Designing a minibinder against a DUF3168 domain-containing protein

How does a small helical protein hold on to a patch that mixes greasy side chains, acidic groups and exposed backbone? Nonpolar atoms need a close fit, while polar atoms need partners to replace the water they lose. That is the problem this site on a DUF3168 domain-containing protein poses for a 66-residue minibinder.

Target sequence: MIEIHLNTRLAPLVDGRLYPGVAPEGAAKPYLVYTVVSQPQSFTLSGPDGGGDANVQVTCWSDDHVEALQTAQALLEEATRSGAEGFGCAGAQRVPDDHDAGLYGIGWEFTLTPLE

Starting binder: NSESNEAFYRRNAPLVEAYKDLTDAFNAAVAAIDEREARRVWRILMYYQRPYYRYLREKRRREAAA

This is the structural model for those sequences.
């Protein structure tokens, strides 16, 4: 389950404030939200359940713009760290910055390769 | 919409409580590396995410109008 690996790797950056999809109202800042944007079907002809990469968007939210930028940079560095457990990172693309409900959202779309 | 903000919050209080509890339960399960529990809670949490997002949008619309 990729969410367990995401938690192990990323939650320490934000003192455990990593949330799937939508953070609960009142969450302390900064926090991370992740969404599995796509899980492409297997590109192999051998089976339906390919071990293909997952496209995961992770966004850092904070009411302080500099804090959001710094946290998003730490997120990038950890997600792309060589030799780390759980998943490798085959690519990272910055998503457009967002501003919602007085919060700054700065995020990345990662292509993550599950590791056995 | 003629519904008061108090009635709106009262009507949605069970959803808000459930979403918080499910988010906490999911995060506890993933932190414990309890995949069975994490998958169980995940399925329930996904059922509530769209309603919760709609609640947040309406709440913010009402607060902006105040």
């Amino acid at each position: 389950m990729i969410e367990i690996h995401l938690n192990t790797r990323l939650a320490p950056l934000v003192d455990g404030r990593l949330y799937p999809g939508v953070a609960p109202e009142g969450a302390a800042k900064p926090y991370l939200v992740y969404t599995v944007v796509s899980q492409p079907q297997s590109f192999t002809l051998s089976g339906p359940d390919g071990g293909g990469d997952a496209n995961v968007q992770v966004t850092c939210w904070s009411d302080d713009h500099v804090e959001a930028l710094q946290t998003a940079q730490a997120l990038l560095e950890e997600a792309t760290r060589s030799g780390a457990e759980g998943f490798g990172c085959a690519g990272a693309q910055r998503v457009p910055d967002d501003h919602d409900a007085g919060l700054y959202g700065i995020g990345w779309e990662f292509t993550l390769t599950p590791l056995e | 919409n003629s519904e008061s903000n108090e009635a709106f919050y009262r009507r949605n209080a069970p959803l808000v409580e459930a979403y918080k509890d499910l988010t906490d339960a999911f995060n506890a399960a993933v932190a414990a590396i309890d995949e069975r529990e994490a998958r169980r809670v995940w399925r329930i949490l996904m059922y509530y995410q769209r309603p919760y997002y709609r609640y947040l949008r309406e709440k913010r619309r009402r607060e902006a109008a105040a």

The binder presents two helices joined by a loop. They face the target's Met1, the helix bearing its Glu3, Ile4 and Asn7, and the strand and loop running from its Leu18 to Glu25. All structures and binding outcomes here are computational estimates, and none has been measured. Each design edits the best binder so far, which we call the template.

1. Versus the starting template, Ala13→Arg + Ile33→Arg is predicted to bind worse. Position 13, in the binder's first helix, has no lasting contact as either residue. In the binder's loop, Ile33 rests against the target's Ile4, whereas Arg33 forms a salt bridge with the target's Glu85. An exposed ion pair may be poor compensation for a hydrophobic contact, though neither edit is tested alone.

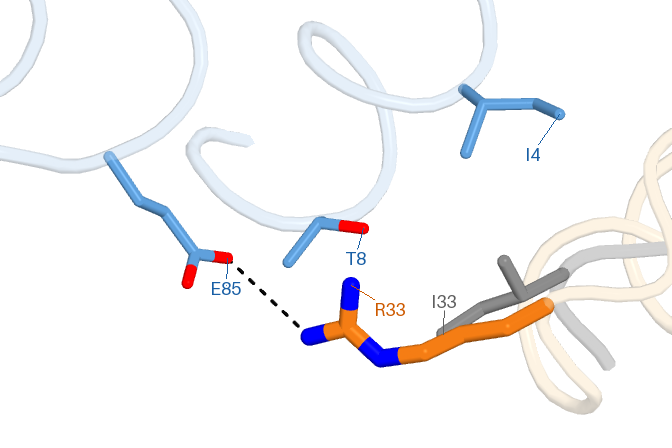
Ile33→Arg near the target's Ile4, Thr8 and Glu85, with the old side chain in gray, the new one in orange and target residues in blue. These views use one predicted model apiece and draw its polar contacts as dashes; the description keeps to bonds found in a majority of the models.

2. Predicted binding under Val30→Leu + Leu56→Lys is greatly improved. In the first helix, Val30 touches the target's Ile4 and Asn7, and the longer Leu30 reaches Glu3 as well. In the second, Leu56 only grazes the target's Val22, and Lys56 has no steady partner. Elsewhere, the binder's Val16 and Lys20 meet the target's Glu25 and Pro24, while its Tyr52 and Lys59 lose some contact with that loop. A fuller fit at position 30 is a plausible explanation, but the edits arrive together. Both enter the template.

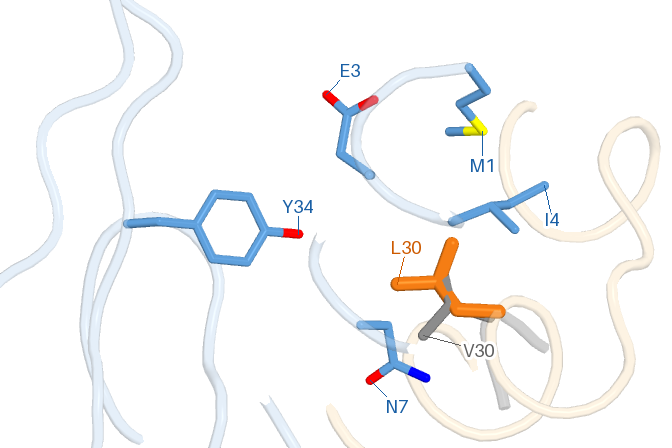
Val30→Leu beside the target's Met1, Glu3, Ile4, Asn7 and Tyr34.

3. With Ile33→Leu + Ala38→Asn, the binder likely ranks far below the template. The template's Ile33 lies against the target's Ile4, and its Ala38 against Met1. The new design yields no reliable bound structure, so its contacts are unknown. Reshaping one hydrophobic side chain and putting a larger, polar amide beside methionine could each spoil the fit.

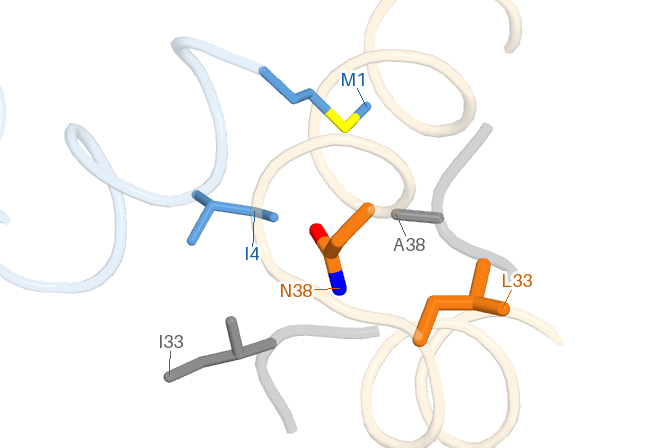
Ala38→Asn + Ile33→Leu laid onto the template's pose, with the target's Met1 and Ile4.

4. Versus the template, Ala28→Asp is predicted to bind about equally well. This first-helix position makes no persistent contact with the target before or after, so the new carboxylate can presumably stay in water. The template keeps Ala28.

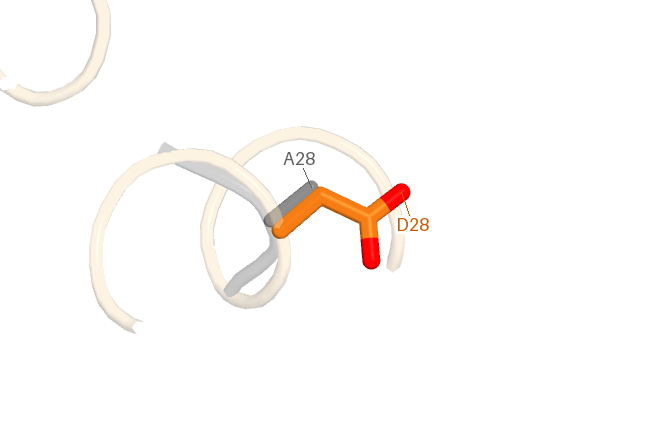
Ala28→Asp, with no target residue close enough to draw.

5. Modelled binding under Phe26→Leu is impaired. From the first helix, Phe26 spans the target's Met1, Glu3 and Pro20, but Leu26 reaches only Pro20. The binder's Trp42 picks up the target's Glu3 and Tyr34, and its Leu45 closes on Pro20. Those gains apparently cannot replace the broad face of the aromatic ring.

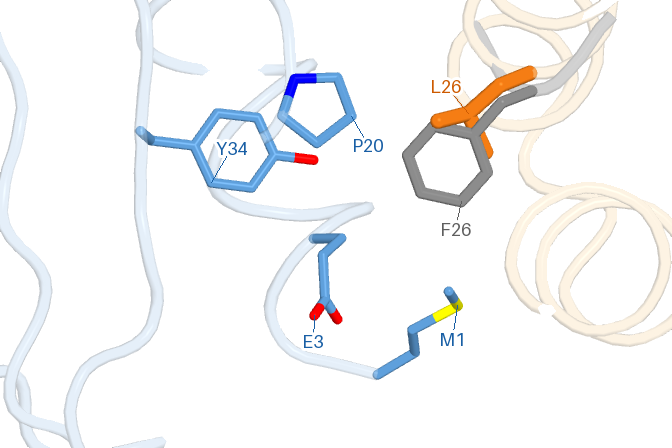
Phe26→Leu among the target's Met1, Glu3, Pro20 and Tyr34.

6. With Leu30→Thr, the binder likely ranks below the template. Thr30 keeps the target's Ile4 and Asn7 but loses Glu3, even as the binder's Trp42 gains contact with Met1 and Glu3. Threonine is shorter and more polar than leucine, and probably covers this face of the target helix less well.

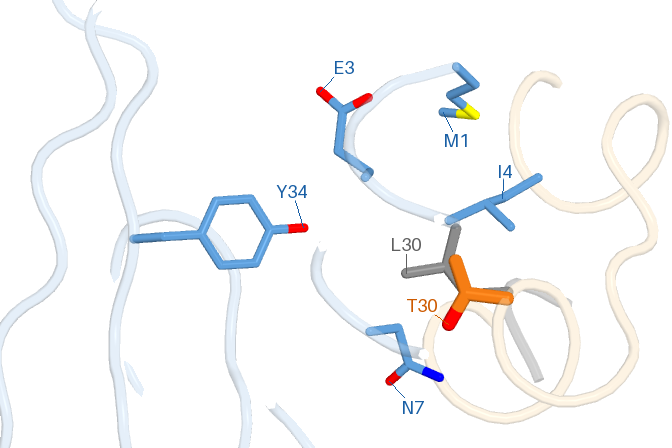
Leu30→Thr with the target's Met1, Glu3, Ile4, Asn7 and Tyr34.

7. Versus the template, Phe26→Ile is predicted to bind far worse. Where the binder's ring bridged the target's Met1, Glu3 and Pro20, there is now no dependable pose to inspect. Together with the leucine result, this suggests that hydrophobicity alone is insufficient here. Isoleucine's branching next to the backbone may make it an especially awkward substitute for a flat ring.

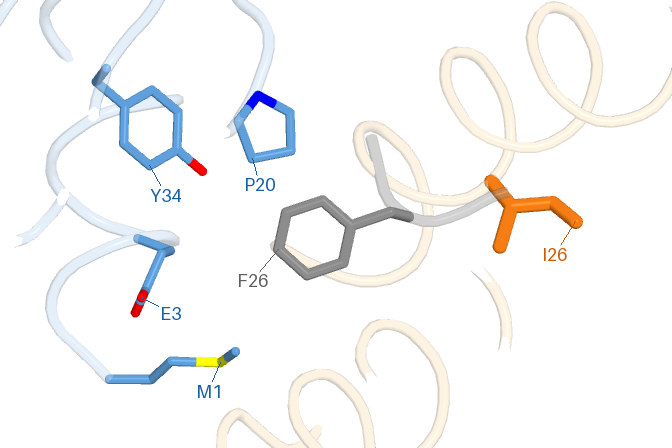
Phe26→Ile laid onto the template's pose, with the target's Met1, Glu3, Pro20 and Tyr34.

8. Computed binding under Val16→Lys is severely impaired. Val16, in the first helix, leans on the target's Glu25. Lys16 keeps that contact and adds a salt bridge, but the binder shifts position. Its Tyr9 now hydrogen-bonds to the backbone of the target's Ala23 and Glu25, while its Tyr52 and Tyr55 lose their hydrogen bonds to Glu25. The new charge pair seems to come at the cost of a better arrangement around this loop.

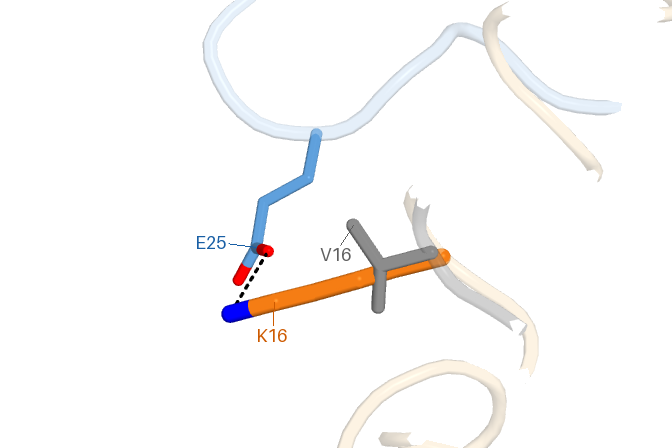
Val16→Lys next to the target's Glu25.

9. With Tyr53→Glu, the binder likely ranks alongside the template. Both side chains reach from the second helix to the target's Val22, glutamate presumably using its methylene groups. The binder's Tyr19 loses contact with the target's Pro24, and its Gln49 loses a hydrogen bond to the Pro20 backbone, at no evident net cost. The ring at position 53 looks dispensable, but the template is unchanged.

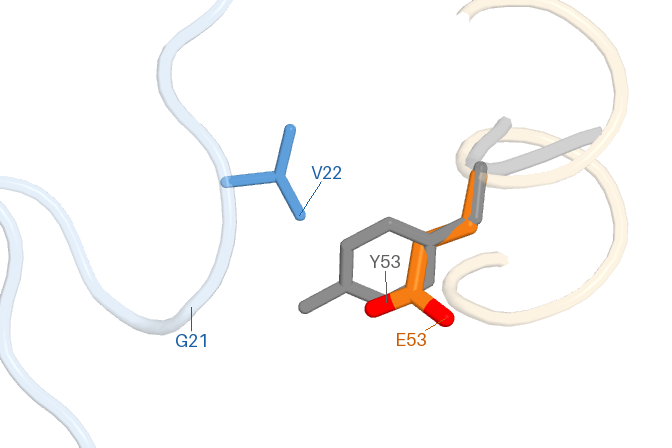
Tyr53→Glu beside the target's Gly21 and Val22.

10. Versus the template, Leu30→Thr + Glu35→Ala is predicted to bind far worse. Thr30 again falls short of the target's Glu3. Glu35, early in the second helix, lies along the target's Met1 and Ile4, which Ala35 only brushes. The binder's Val16 also parts from the target's Glu25. The drop exceeds that of Leu30→Thr alone, suggesting that Glu35 supplies useful packing despite its charged tip.

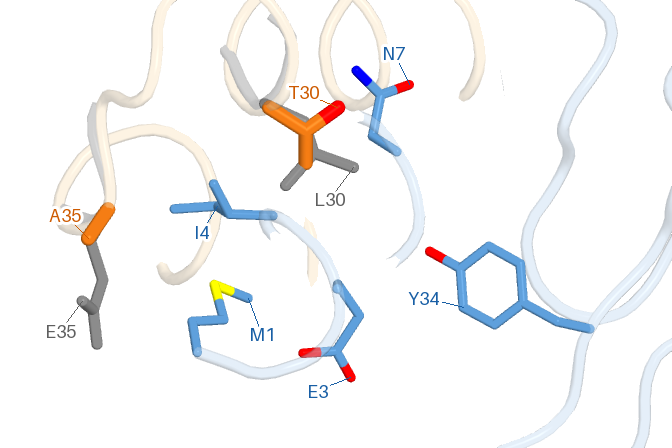
Leu30→Thr + Glu35→Ala around the target's Met1, Glu3, Ile4, Asn7 and Tyr34.

11. Predicted binding under Tyr19→Glu is sharply impaired. The binder's Tyr19, in the first helix, covers the target's Val22 and Pro24 and hydrogen-bonds to the Val22 backbone. Glu19 makes only a glancing contact with Val22. The binder's Thr23 also loses the target's Tyr19 and Pro24, and its Val16 loses Glu25. New contacts appear, including a salt bridge from the binder's Lys59 to the target's Asp100, but a short acid seems a poor cover for this nonpolar stretch of loop.

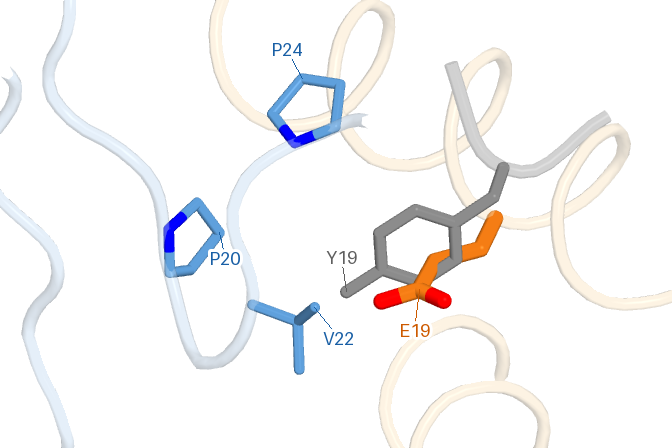
The binder's Tyr19→Glu edit near the target's Pro20, Val22 and Pro24.

12. With Leu45→Ala + Arg60→Gln, the binder likely ranks below the template. Both edits are in the second helix. Ala45 gives up leucine's faint contact with the target's Pro20. Arg60 forms a salt bridge with the target's Asp100, whereas neutral Gln60 just skims Asp100 and Ala101. The binder's Tyr19 and Tyr52 gain hydrogen bonds to the target backbone. The lost ion pair may explain the decline, though the smaller residue at 45 could contribute.

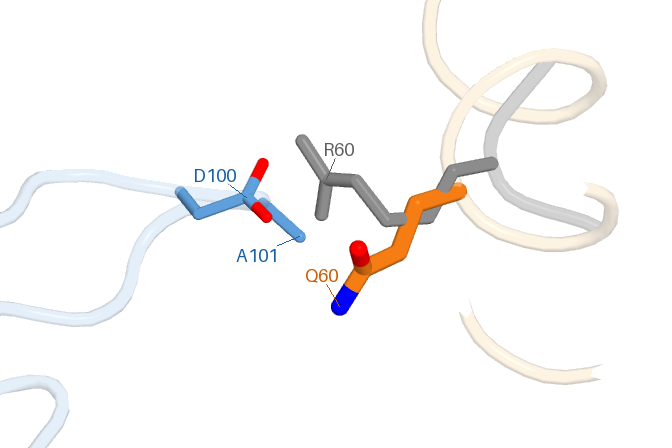
Arg60→Gln near the target's Asp100 and Ala101.

13. Versus the template, Leu30→Met is predicted to bind far worse. Met30 touches the same target residues as leucine, Glu3, Ile4 and Asn7, so its own contacts do not explain the drop. Nearby, the binder's Phe26 loses the target's Glu3 as Trp42 gains it, and Ile33 loses the target's Ile4. Farther off, the binder's Lys20 leaves the target's Pro24. The long, flexible methionine may unsettle packing that leucine's compact shape supports.

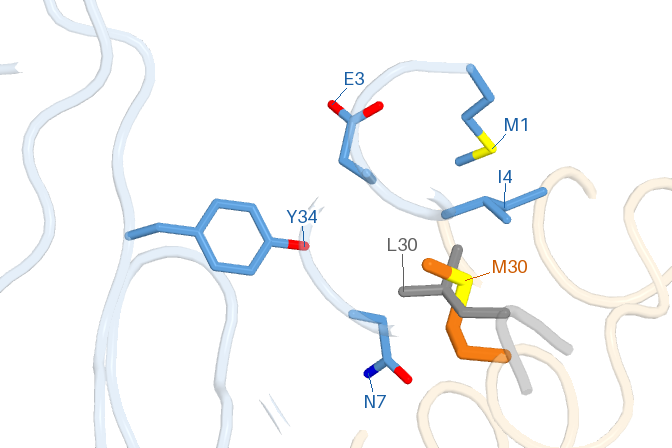
Leu30→Met among the target's Met1, Glu3, Ile4, Asn7 and Tyr34.

14. Modelled binding under Tyr53→Leu is improved. Leu53 sits against the target's Val22, as tyrosine did. The binder's Gln49 now touches Val22 too, and its Tyr52 gains a hydrogen bond to the target's Ala23 backbone, while its Tyr19 loses the Val22 hydrogen bond and the Pro24 contact. Leucine is less bulky than tyrosine and less polar than glutamate, which may let this helix settle more snugly against valine. Leu53 joins the template.

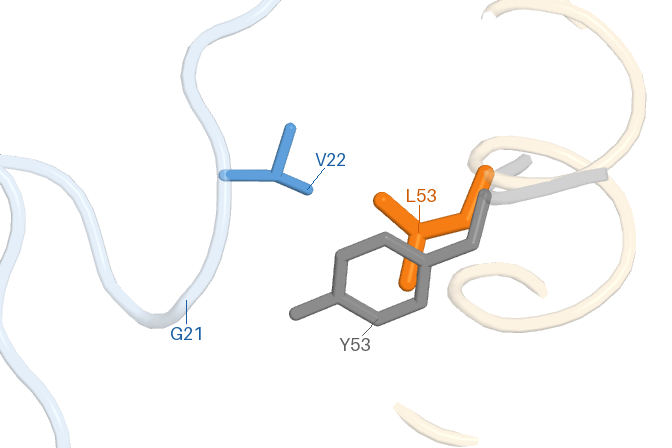
Tyr53→Leu beside the target's Gly21 and Val22.

15. With Ala28→Asp, now on the Leu53 background, the binder likely ranks alongside the template. Again neither residue engages the target, consistent with a position that faces away from the interface. Ala28 stays.

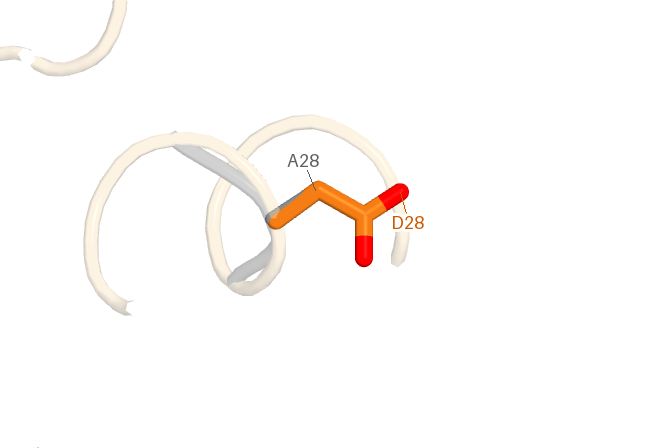
Ala28→Asp on the updated template, with no target residue near enough to show.

16. Versus the template, Glu17→Gln + Trp42→Arg is predicted to bind about as well. Position 17 of the binder has no stable target contact either way. In the second helix, Trp42 lies against the target's Pro20, while Arg42 instead touches Met1 and forms a salt bridge with Glu3. One kind of interaction appears to compensate for another, and neither edit is kept.

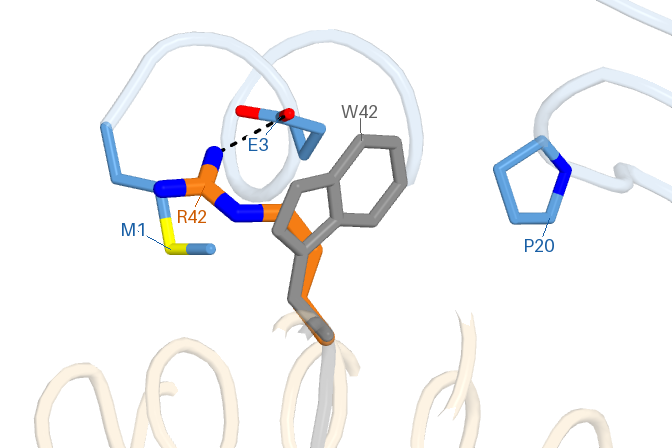
Trp42→Arg near the target's Met1, Glu3 and Pro20.

17. Computed binding under Ile33→Val + Gln49→Arg is preserved. Val33, branched like isoleucine, maintains the binder loop's contact with the target's Ile4. In the second helix, Arg49 keeps glutamine's hydrogen bond to the target's Pro20 backbone and lies against Gly21 instead of Val22. Each replacement seems to do much the same job as the original, and the template stands.

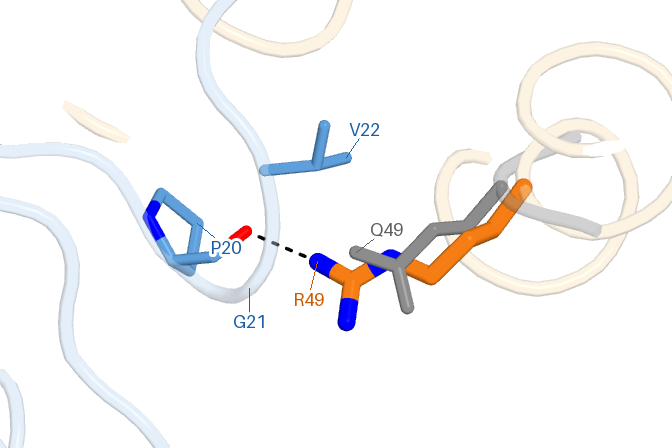
Gln49→Arg beside the target's Pro20, Gly21 and Val22.

The best design overall carries Val30→Leu + Tyr53→Leu + Leu56→Lys. It is predicted to bind far better than the start, with a confidently modelled interface in which Lys56 now also touches the target's Val22.

Final binder: NSESNEAFYRRNAPLVEAYKDLTDAFNAALAAIDEREARRVWRILMYYQRPYLRYKREKRRREAAA

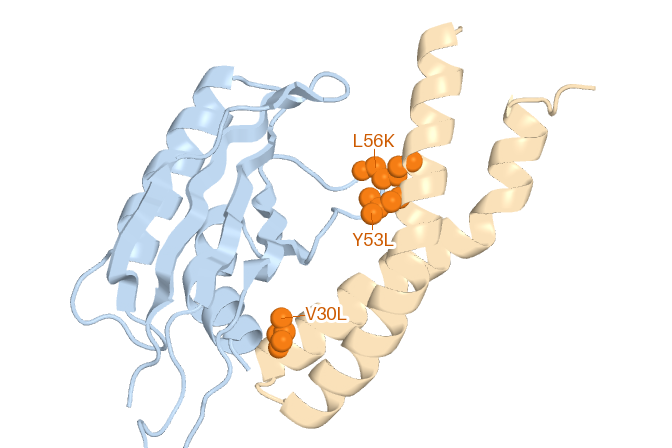
The final complex, with the target in pale blue, the binder in pale orange and side chains that differ from the start as orange spheres.

What does this target want? Around its Met1, Glu3, Ile4 and Pro20, the predictions favor closely fitted packing: the binder's aromatic Phe26 over leucine or isoleucine, and Leu30 over threonine or methionine. Paired edits also point toward isoleucine or valine at binder position 33, a small Ala38 and a side chain as long as glutamate at 35.

Along the target's Val22 to Glu25 loop, the predictions favor the binder's Tyr19, a compact Val16 and an aliphatic Leu53. The best model adds hydrogen bonds to the target backbone from the binder's Asn27, Gln49 and Tyr52, another from its Tyr55 to the target's Glu25, and a salt bridge from its Arg60 to the target's Asp100.

Charge appears tolerable at binder position 28 and, within the pairs tried, at 42 and 49. The predictions argue against an acid at binder position 19, and against trading a fitted nonpolar side chain for a salt bridge at 16 and probably 33.